# Editing a minibinder against an archaeal IS200-like transposase

The starting design was a 73-residue minibinder set against an archaeal transposase IS200-like domain-containing protein. All structures and effects described here came from computation, not experiment.

Target sequence: MDLRSYNHGYGQLCYHIVSTPKYRFDIFRDCEIKSACERIFREIAKANGFVIHELQVMPDHFHLFVGFGPNTCPSKVIRLFKGISARKLFQEFPRIRRRLWGGHFWSRGKFFRSVGNVTADTVKHYIANSQGDWMGILKAEEVLVKQSDSQTTLRDFAA

Starting design: MSVREQVEEAARESDDPDFRAYYAYLHDLYFLDDYDNEGETEDERAAEVARLLLGFTDDPADREALRRILRSQ

The two are predicted to dock like this:
């Protein structure tokens, strides 16, 4: 699915989602947990008809660039990824619970941003090639979305 | 009783501590996090929480309580 078609009223909504494990532990340095997270995200997308354009799981956060139909609320998409993955990761790796007491795998990450047709290709490229330079990715997104009157501030995410 | 209240009661009555912990997480995610919820009602979010809990639990009593909530929707 081409992200560019979104701007013509036919396409998928596309969002860039970033989140960190609770307390931002380097939980994904464990290759087994990292691989499971990647598999689980792809399973969630398949089961719900979402399209993962890019997914990079870093030691202490992930970047998910996902497309979905215009009838799907973006907040629902974010909550499904976080809700289902937290359950599956805790079930598959009970040892994680000692670090993430209270059953909250993901932090209350608030960063997600709608990505327009032009910005989608550029963000996808940066995500695929960044290898962990997510601050550079966020700066590029700010430039690409500066023509919108409403913007998600990156400082809200870091707080 | 709202859908949200019914789901909360089902979680409170469960004997499974993992079920209650997962509900606590979903509660924060679906009702306390400050996401833009345009296009969703609280009842719709509560029904999604019920569906997620139903996919989590194997306990027959918990499953029946959740199915009753979802059938009333």
């Amino acid at each position: 699915m081409d992200l560019r078609s979104y701007n013509h009223g036919y396409g998928q909504l596309c969002y860039h989602i970033v989140s960190t494990p609770k307390y931002r532990f380097d939980i994904f340095r464990d290759c087994e947990i990292k691989s499971a997270c990647e598999r689980i995200f792809r399973e969630i997308a398949k089961a719900n008809g979402f399209v993962i354009h890019e997914l990079q799981v870093m030691p202490d956060h992930f970047h998910l660039f996902v497309g979905f139909g215009p009838n799907t609320c973006p907040s629902k998409v974010i909550r499904l990824f976080k809700g289902i993955s937290a359950r599956k990761l805790f079930q598959e790796f009970p040892r994680i619970r000692r670090r993430l007491w209270g059953g909250h795998f993901w932090s209350r990450g608030k960063f997600f941003r709608s990505v327009g047709n032009v910005t989608a290709d550029t963000v996808k490229h940066y995500i695929a090639n960044s290898q962990g330079d997510w601050m550079g990715i966020l700066k590029a997104e700010e430039v690409l979305v500066k023509q919108s009157d409403s913007q998600t501030t990156l400082r809200d995410f870091a707080a | 009783m709202s859908v949200r209240e019914q789901v909360e009661e089902a979680a409170r009555e469960s004997d499974d501590p993992d079920f209650r912990a997962y509900y606590a997480y979903l509660h924060d995610l679906y009702f306390l996090d400050d996401y833009d919820n345009e296009g969703e009602t609280e009842d719709e979010r509560a029904a999604e929480v019920a569906r997620l809990l139903l996919g989590f639990t194997d306990d027959p009593a918990d499953r029946e309580a959740l199915r009753r909530i979802l059938r009333s929707q």

The binder's second helix laid Y22, Y25, L29 and Y30 along a target helix bearing R79, K82 and R87. The following loop reached target R108 through D33, and target R79 through Y35, N37 and E40. From the third helix, L52 and F56 met target I84 and R87.

## Step 1: L29D

Taken alone, L29D was predicted to loosen binding relative to the starting design. Leucine, on helix 2, had rested against target R79 and K82, and the variant could not be placed reliably. Despite its complementary charge, aspartate probably could not replace a nonpolar contact with their long carbon stems. The start remained the working design.

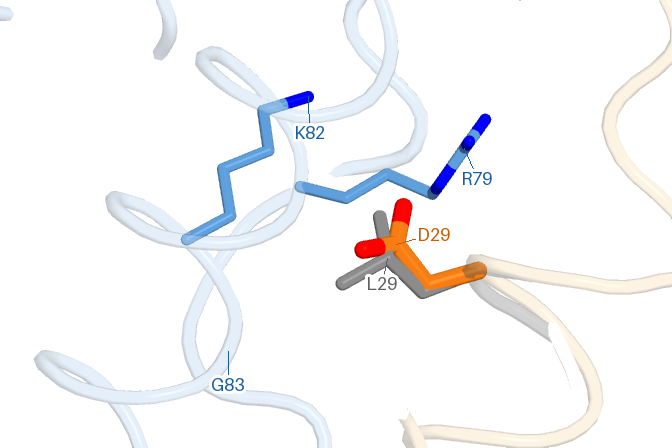
L29D overlaid on the earlier pose, with the old side chain gray, the new one orange and target R79, K82 and G83 blue. In every panel, a dashed line is a polar contact in that particular model; the discussion ignores those that don't recur across predictions.

## Step 2: R45I

The takeaway for R45I was that predicted binding deteriorated. Binder R45, on helix 3, had leaned on target R79 despite their shared positive charge. Isoleucine removed that repulsion but left the pose uncertain, suggesting that arginine contributed more than it cost.

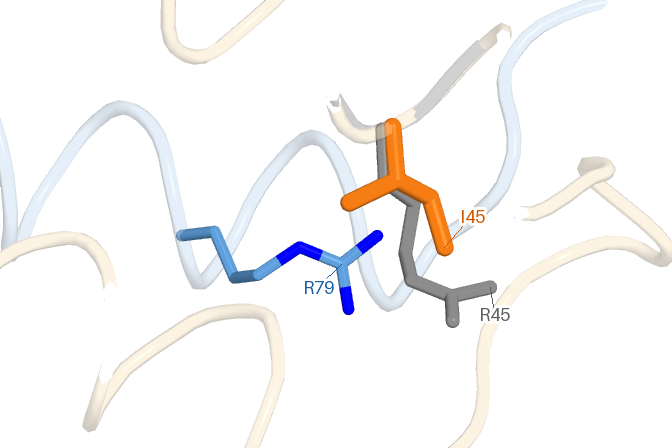
R45I overlaid on the earlier pose, beside target R79.

## Step 3: R45L

The bottom line on R45L was poorer modelled binding. Again no dependable pose emerged. Leucine suits helices better than isoleucine does, so the shared problem may have been losing arginine's reach toward target R79, or its charge. R45 stayed.

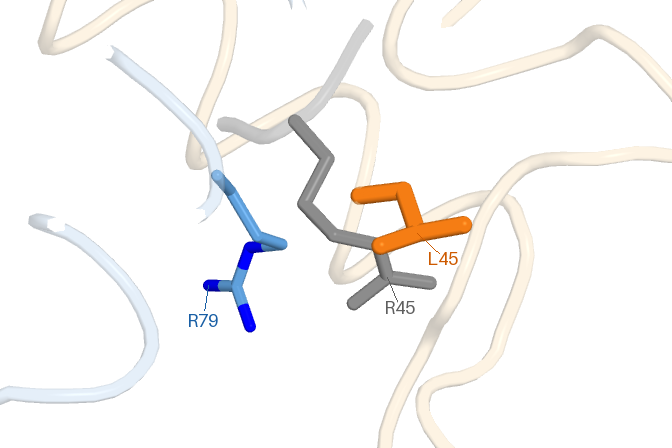
R45L beside target R79.

## Step 4: D15T/L52V

For predicted binding, D15T/L52V was harmful, and the pair was dropped. Binder D15, in a loop, had no lasting target contact, whereas L52 touched target I84. The shorter valine may have fallen short of that nonpolar partner, but with an uncertain pose and two edits, neither could be blamed alone.

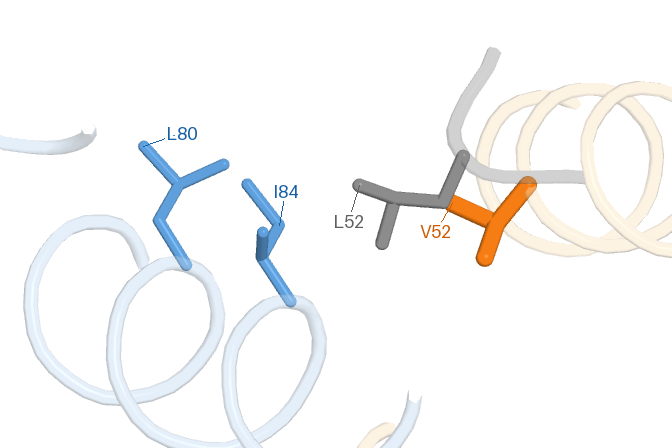
L52V near target L80 and I84.

## Step 5: Y30L/F56I

The Y30L/F56I variant's affinity was estimated to be lower than the working design's. Binder Y30 had lain against target R79, and F56 against target R87; the variant had no trustworthy placement. Flat rings pair well with arginine, so either loss could have mattered. Both rings stayed.

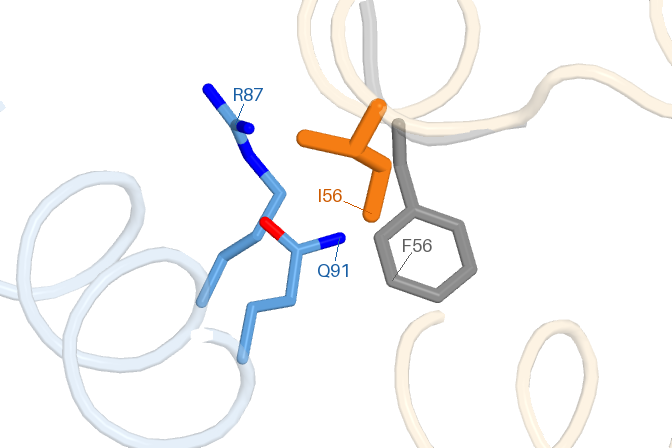
F56I overlaid on the earlier pose, near target R87 and Q91.

## Step 6: Y25F/F56K

Taken together, Y25F/F56K was expected to weaken binding and was set aside. Binder Y25 had hydrogen-bonded to the backbone of target K82, using a hydroxyl that phenylalanine lacks. Lysine at 56 would bring positive charge toward target R87. Either could explain the result, and the pose was too uncertain to decide.

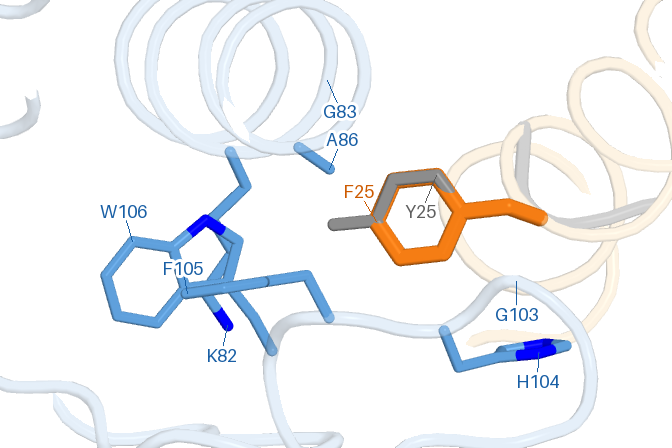
Y25F overlaid on the earlier pose, near target K82, A86 and H104.

## Step 7: Y22K/L26K

The takeaway for Y22K/L26K was that computed binding declined. Binder Y22 had bonded to the backbone of target G83 and leaned on R87, while binder L26 only grazed G83. No clear pose remained. Two lysines plausibly suited this positively charged helix poorly, and neither was kept.

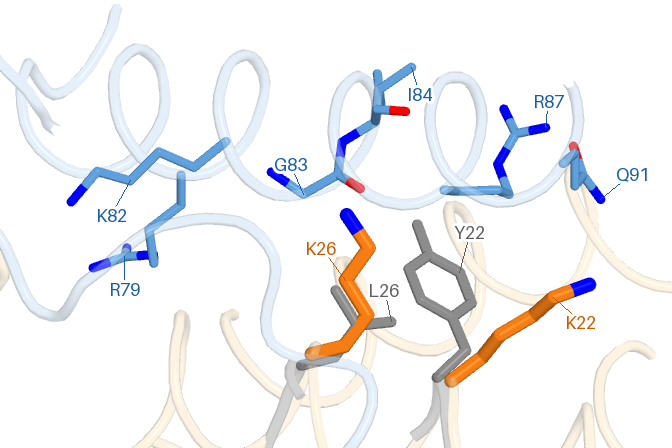
Y22K/L26K overlaid on the earlier pose, facing target R79, K82, G83 and R87.

## Step 8: D34P

The bottom line on D34P was greatly improved predicted binding, making it the working design. This loop position hardly met the target, brushing K110 as aspartate and R108 as proline. The gains lay elsewhere: binder D28 formed a salt bridge with target R108, the L29 backbone bonded to target R79, and Y35 reached target F111. Proline restricts the backbone, so it may have held the loop in a shape that positioned its neighbours well.

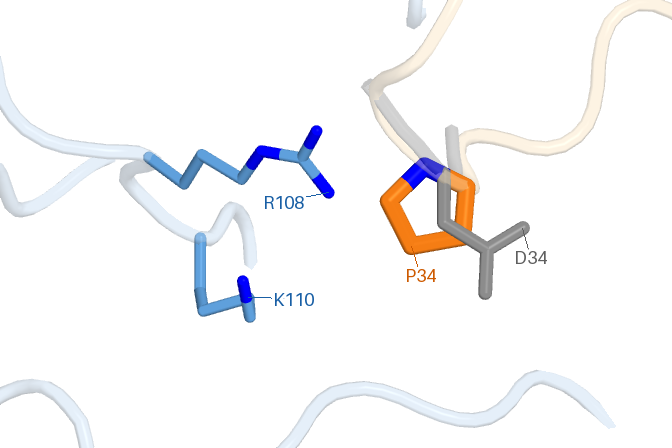
D34P near target R108 and K110.

## Step 9: E40Y

For modelled binding, E40Y was very harmful. The binder's loop glutamate had touched target C73, hydrogen-bonded to S75 and formed a salt bridge with R79. Bulky, neutral tyrosine presumably could not sustain that network, and the variant found no reliable placement. E40 stayed.

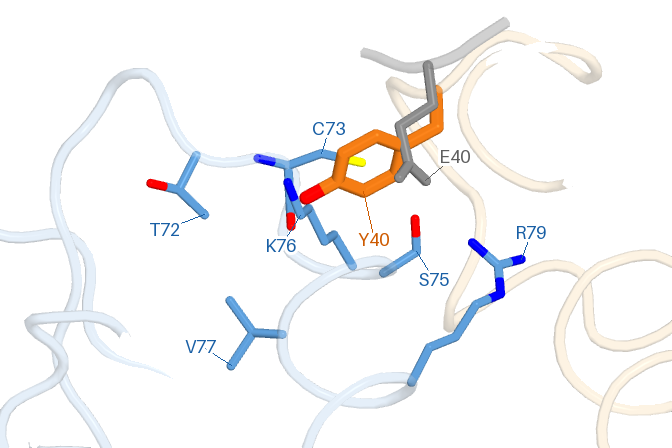
E40Y overlaid on the earlier pose, near target C73, S75 and R79.

## Step 10: Y30W

The Y30W variant's affinity was estimated to be far below the working design's. Tyrosine had rested on target R79, whereas tryptophan left the pose unresolved. Being aromatic was apparently not enough, perhaps because the larger ring did not fit. Y30 was retained.

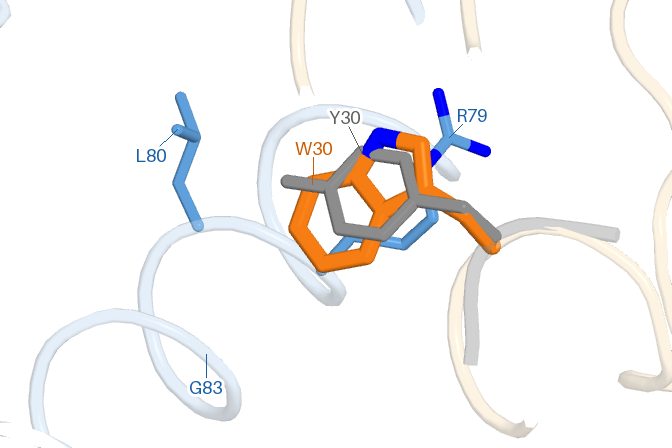
Y30W beside target R79, L80 and G83.

## Step 11: Y25E

Taken alone, the Y25E variant was predicted to bind less tightly than the working design. Glutamate still touched target A86 and H104, but traded tyrosine's contacts with K82 for hydrogen bonds to the target backbone at F105 and W106. The binder shifted, gaining loop salt bridges to target K110 and R79 while losing D28's bridge to R108 and L29's hold on R79. The new polar contacts seemingly did not repay those losses, and Y25 stayed.

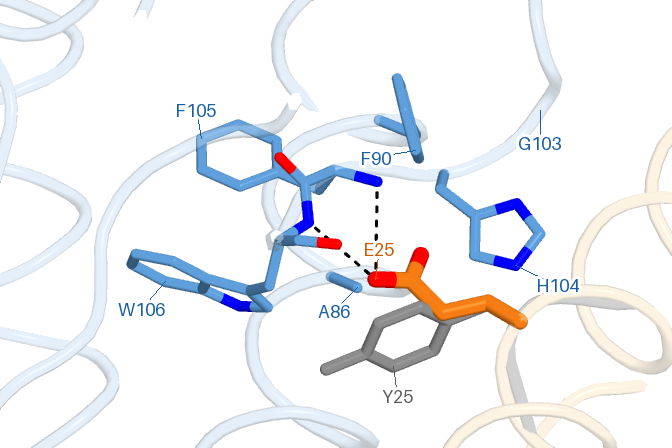
Y25E with the old binder overlaid on the new pose, near target A86, H104, F105 and W106.

## Step 12: N37I/E40Q

The takeaway for N37I/E40Q was that predicted binding deteriorated sharply. Both binder loop residues had engaged target S75 and R79, and the variant could not be positioned with confidence. Isoleucine's side chain cannot hydrogen-bond, and glutamine cannot form a salt bridge. The result echoed E40Y without isolating either edit, and both were discarded.

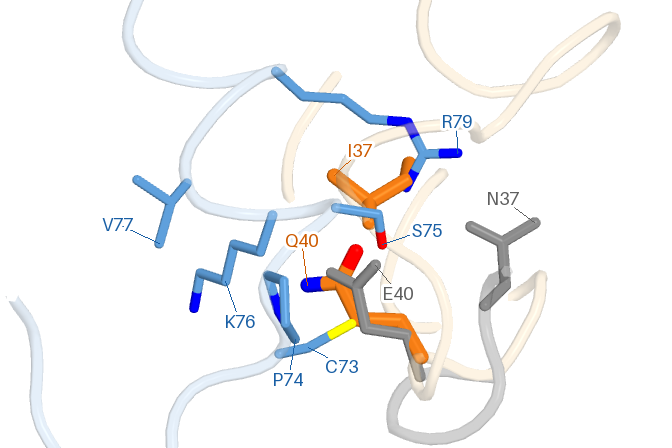
N37I/E40Q overlaid on the earlier pose, near target C73, S75 and R79.

## Step 13: Y22L

The bottom line on Y22L was improved computed binding, so it joined D34P. Leucine gave up the bond to target G83 and the contact with W101, but kept R87 and reached F90. Binder P17 and D18 now engaged target W101, and D18 lay against target R97, although some contacts with target R79 and C73 lapsed. The tyrosine hydroxyl therefore appeared dispensable here.

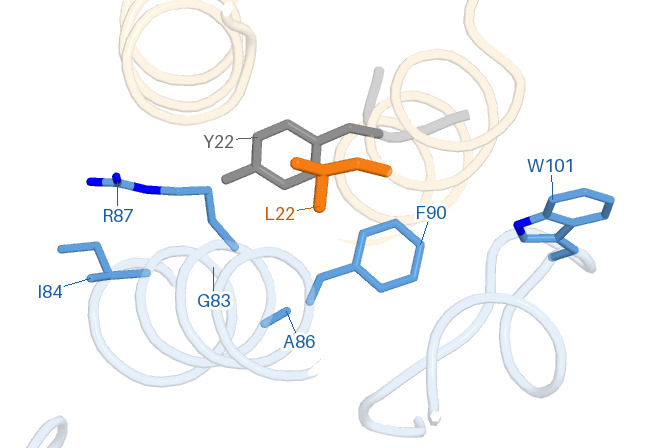
Y22L near target G83, R87, F90 and W101.

## Step 14: A21E/G55M

For predicted binding, A21E/G55M was beneficial, and both edits were carried forward. On helix 2, alanine had touched target F90 and W101; glutamate instead formed a salt bridge with R97 and lay against G102 and G103. On helix 3, glycine's backbone bonds to target R87 and Q91 gave way to methionine's nonpolar contact with I84. The pose shifted, with binder D18 switching from target R97 to R87. Charge pairing, added packing or the shift itself could have helped.

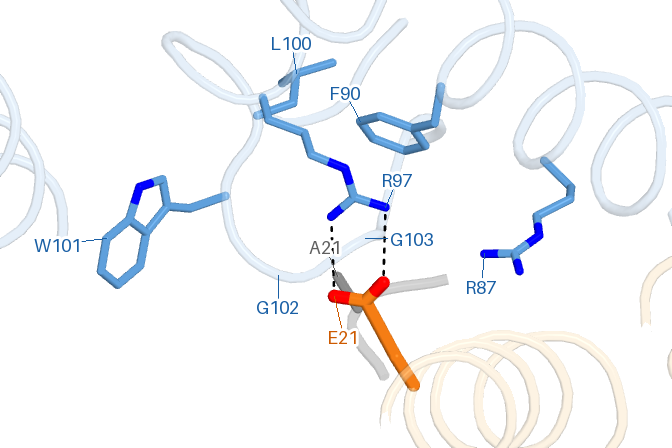
A21E near target F90, R97, W101, G102 and G103.

## Step 15: L22F

The L22F variant's affinity was estimated to be higher than that of the working design, which it replaced. Both side chains rested on target R87, and binder D18 lost its salt bridge there, so the contacts alone did not explain the gain. A ring without tyrosine's hydroxyl may simply have fitted better, though tyrosine was never compared in this background.

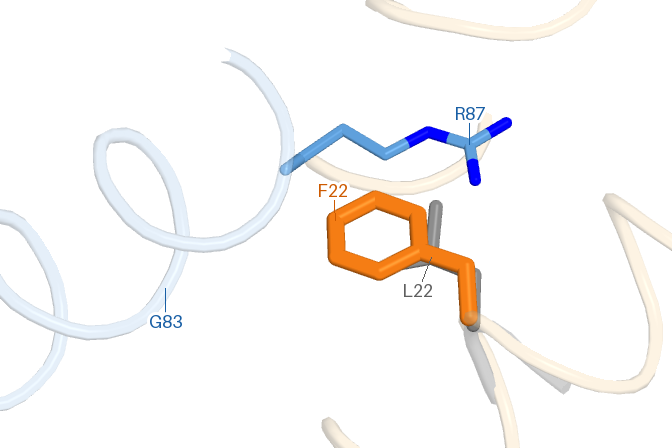
L22F beside target G83 and R87.

## Step 16: D18E/D33E

Taken together, D18E/D33E was expected to leave binding about as tight as before, and was not adopted. Binder D18 had only skimmed target R87, while E18 formed a salt bridge with it. Binder E33 kept the contact with target R108 but exchanged a bond to the G109 backbone for a bridge to K82. The cost of ordering and dehydrating longer side chains may have offset the new pairings.

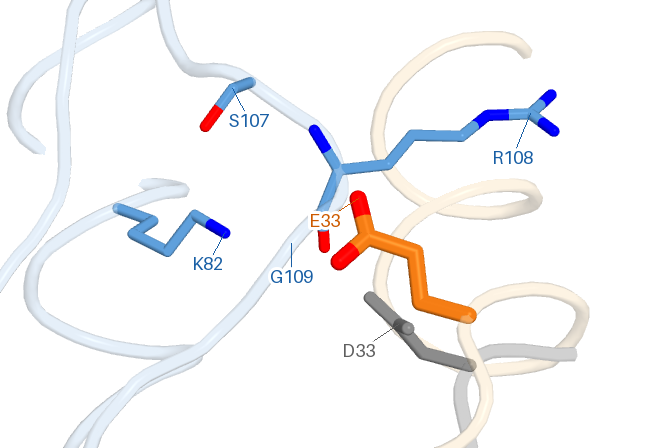
D33E near target K82, R108 and G109.

## The final design

The best design carried A21E/L22F/D34P/G55M, with F22 replacing the original tyrosine by way of leucine. It was predicted to bind far better than the start, through a confidently modelled interface.

Final sequence: MSVREQVEEAARESDDPDFREFYAYLHDLYFLDPYDNEGETEDERAAEVARLLLMFTDDPADREALRRILRSQ

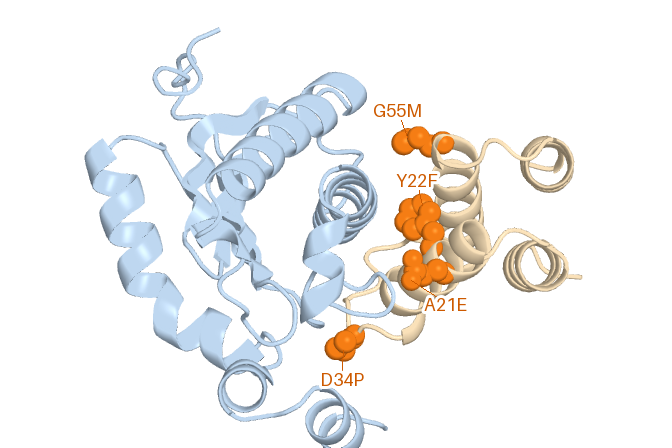
The final complex, with the target pale blue, the binder pale orange and side chains that differ from the start as orange spheres.

## What this target wants

The predictions favored nonpolar and aromatic side chains along the target's basic helix: phenylalanine at binder position 22 against R87, tyrosine at 25 by K82 and H104, and leucine at 29 and tyrosine at 30 against R79. Binder L52, M55 and F56 covered target I84 and R87, though these positions were edited only in pairs.

Acidic residues suited particular sites, notably binder E40 facing target R79 and, less certainly, E21 facing target R97. The largest predicted gain came from proline at binder position 34, probably through loop shape.

The predictions disfavored acids at binder positions 25 and 29, tryptophan at 30, isoleucine or leucine at 45, paired lysines at 22 and 26, and disruption of the N37 and E40 network. Extra salt bridges alone did not ensure better predicted binding, even on this positively charged surface.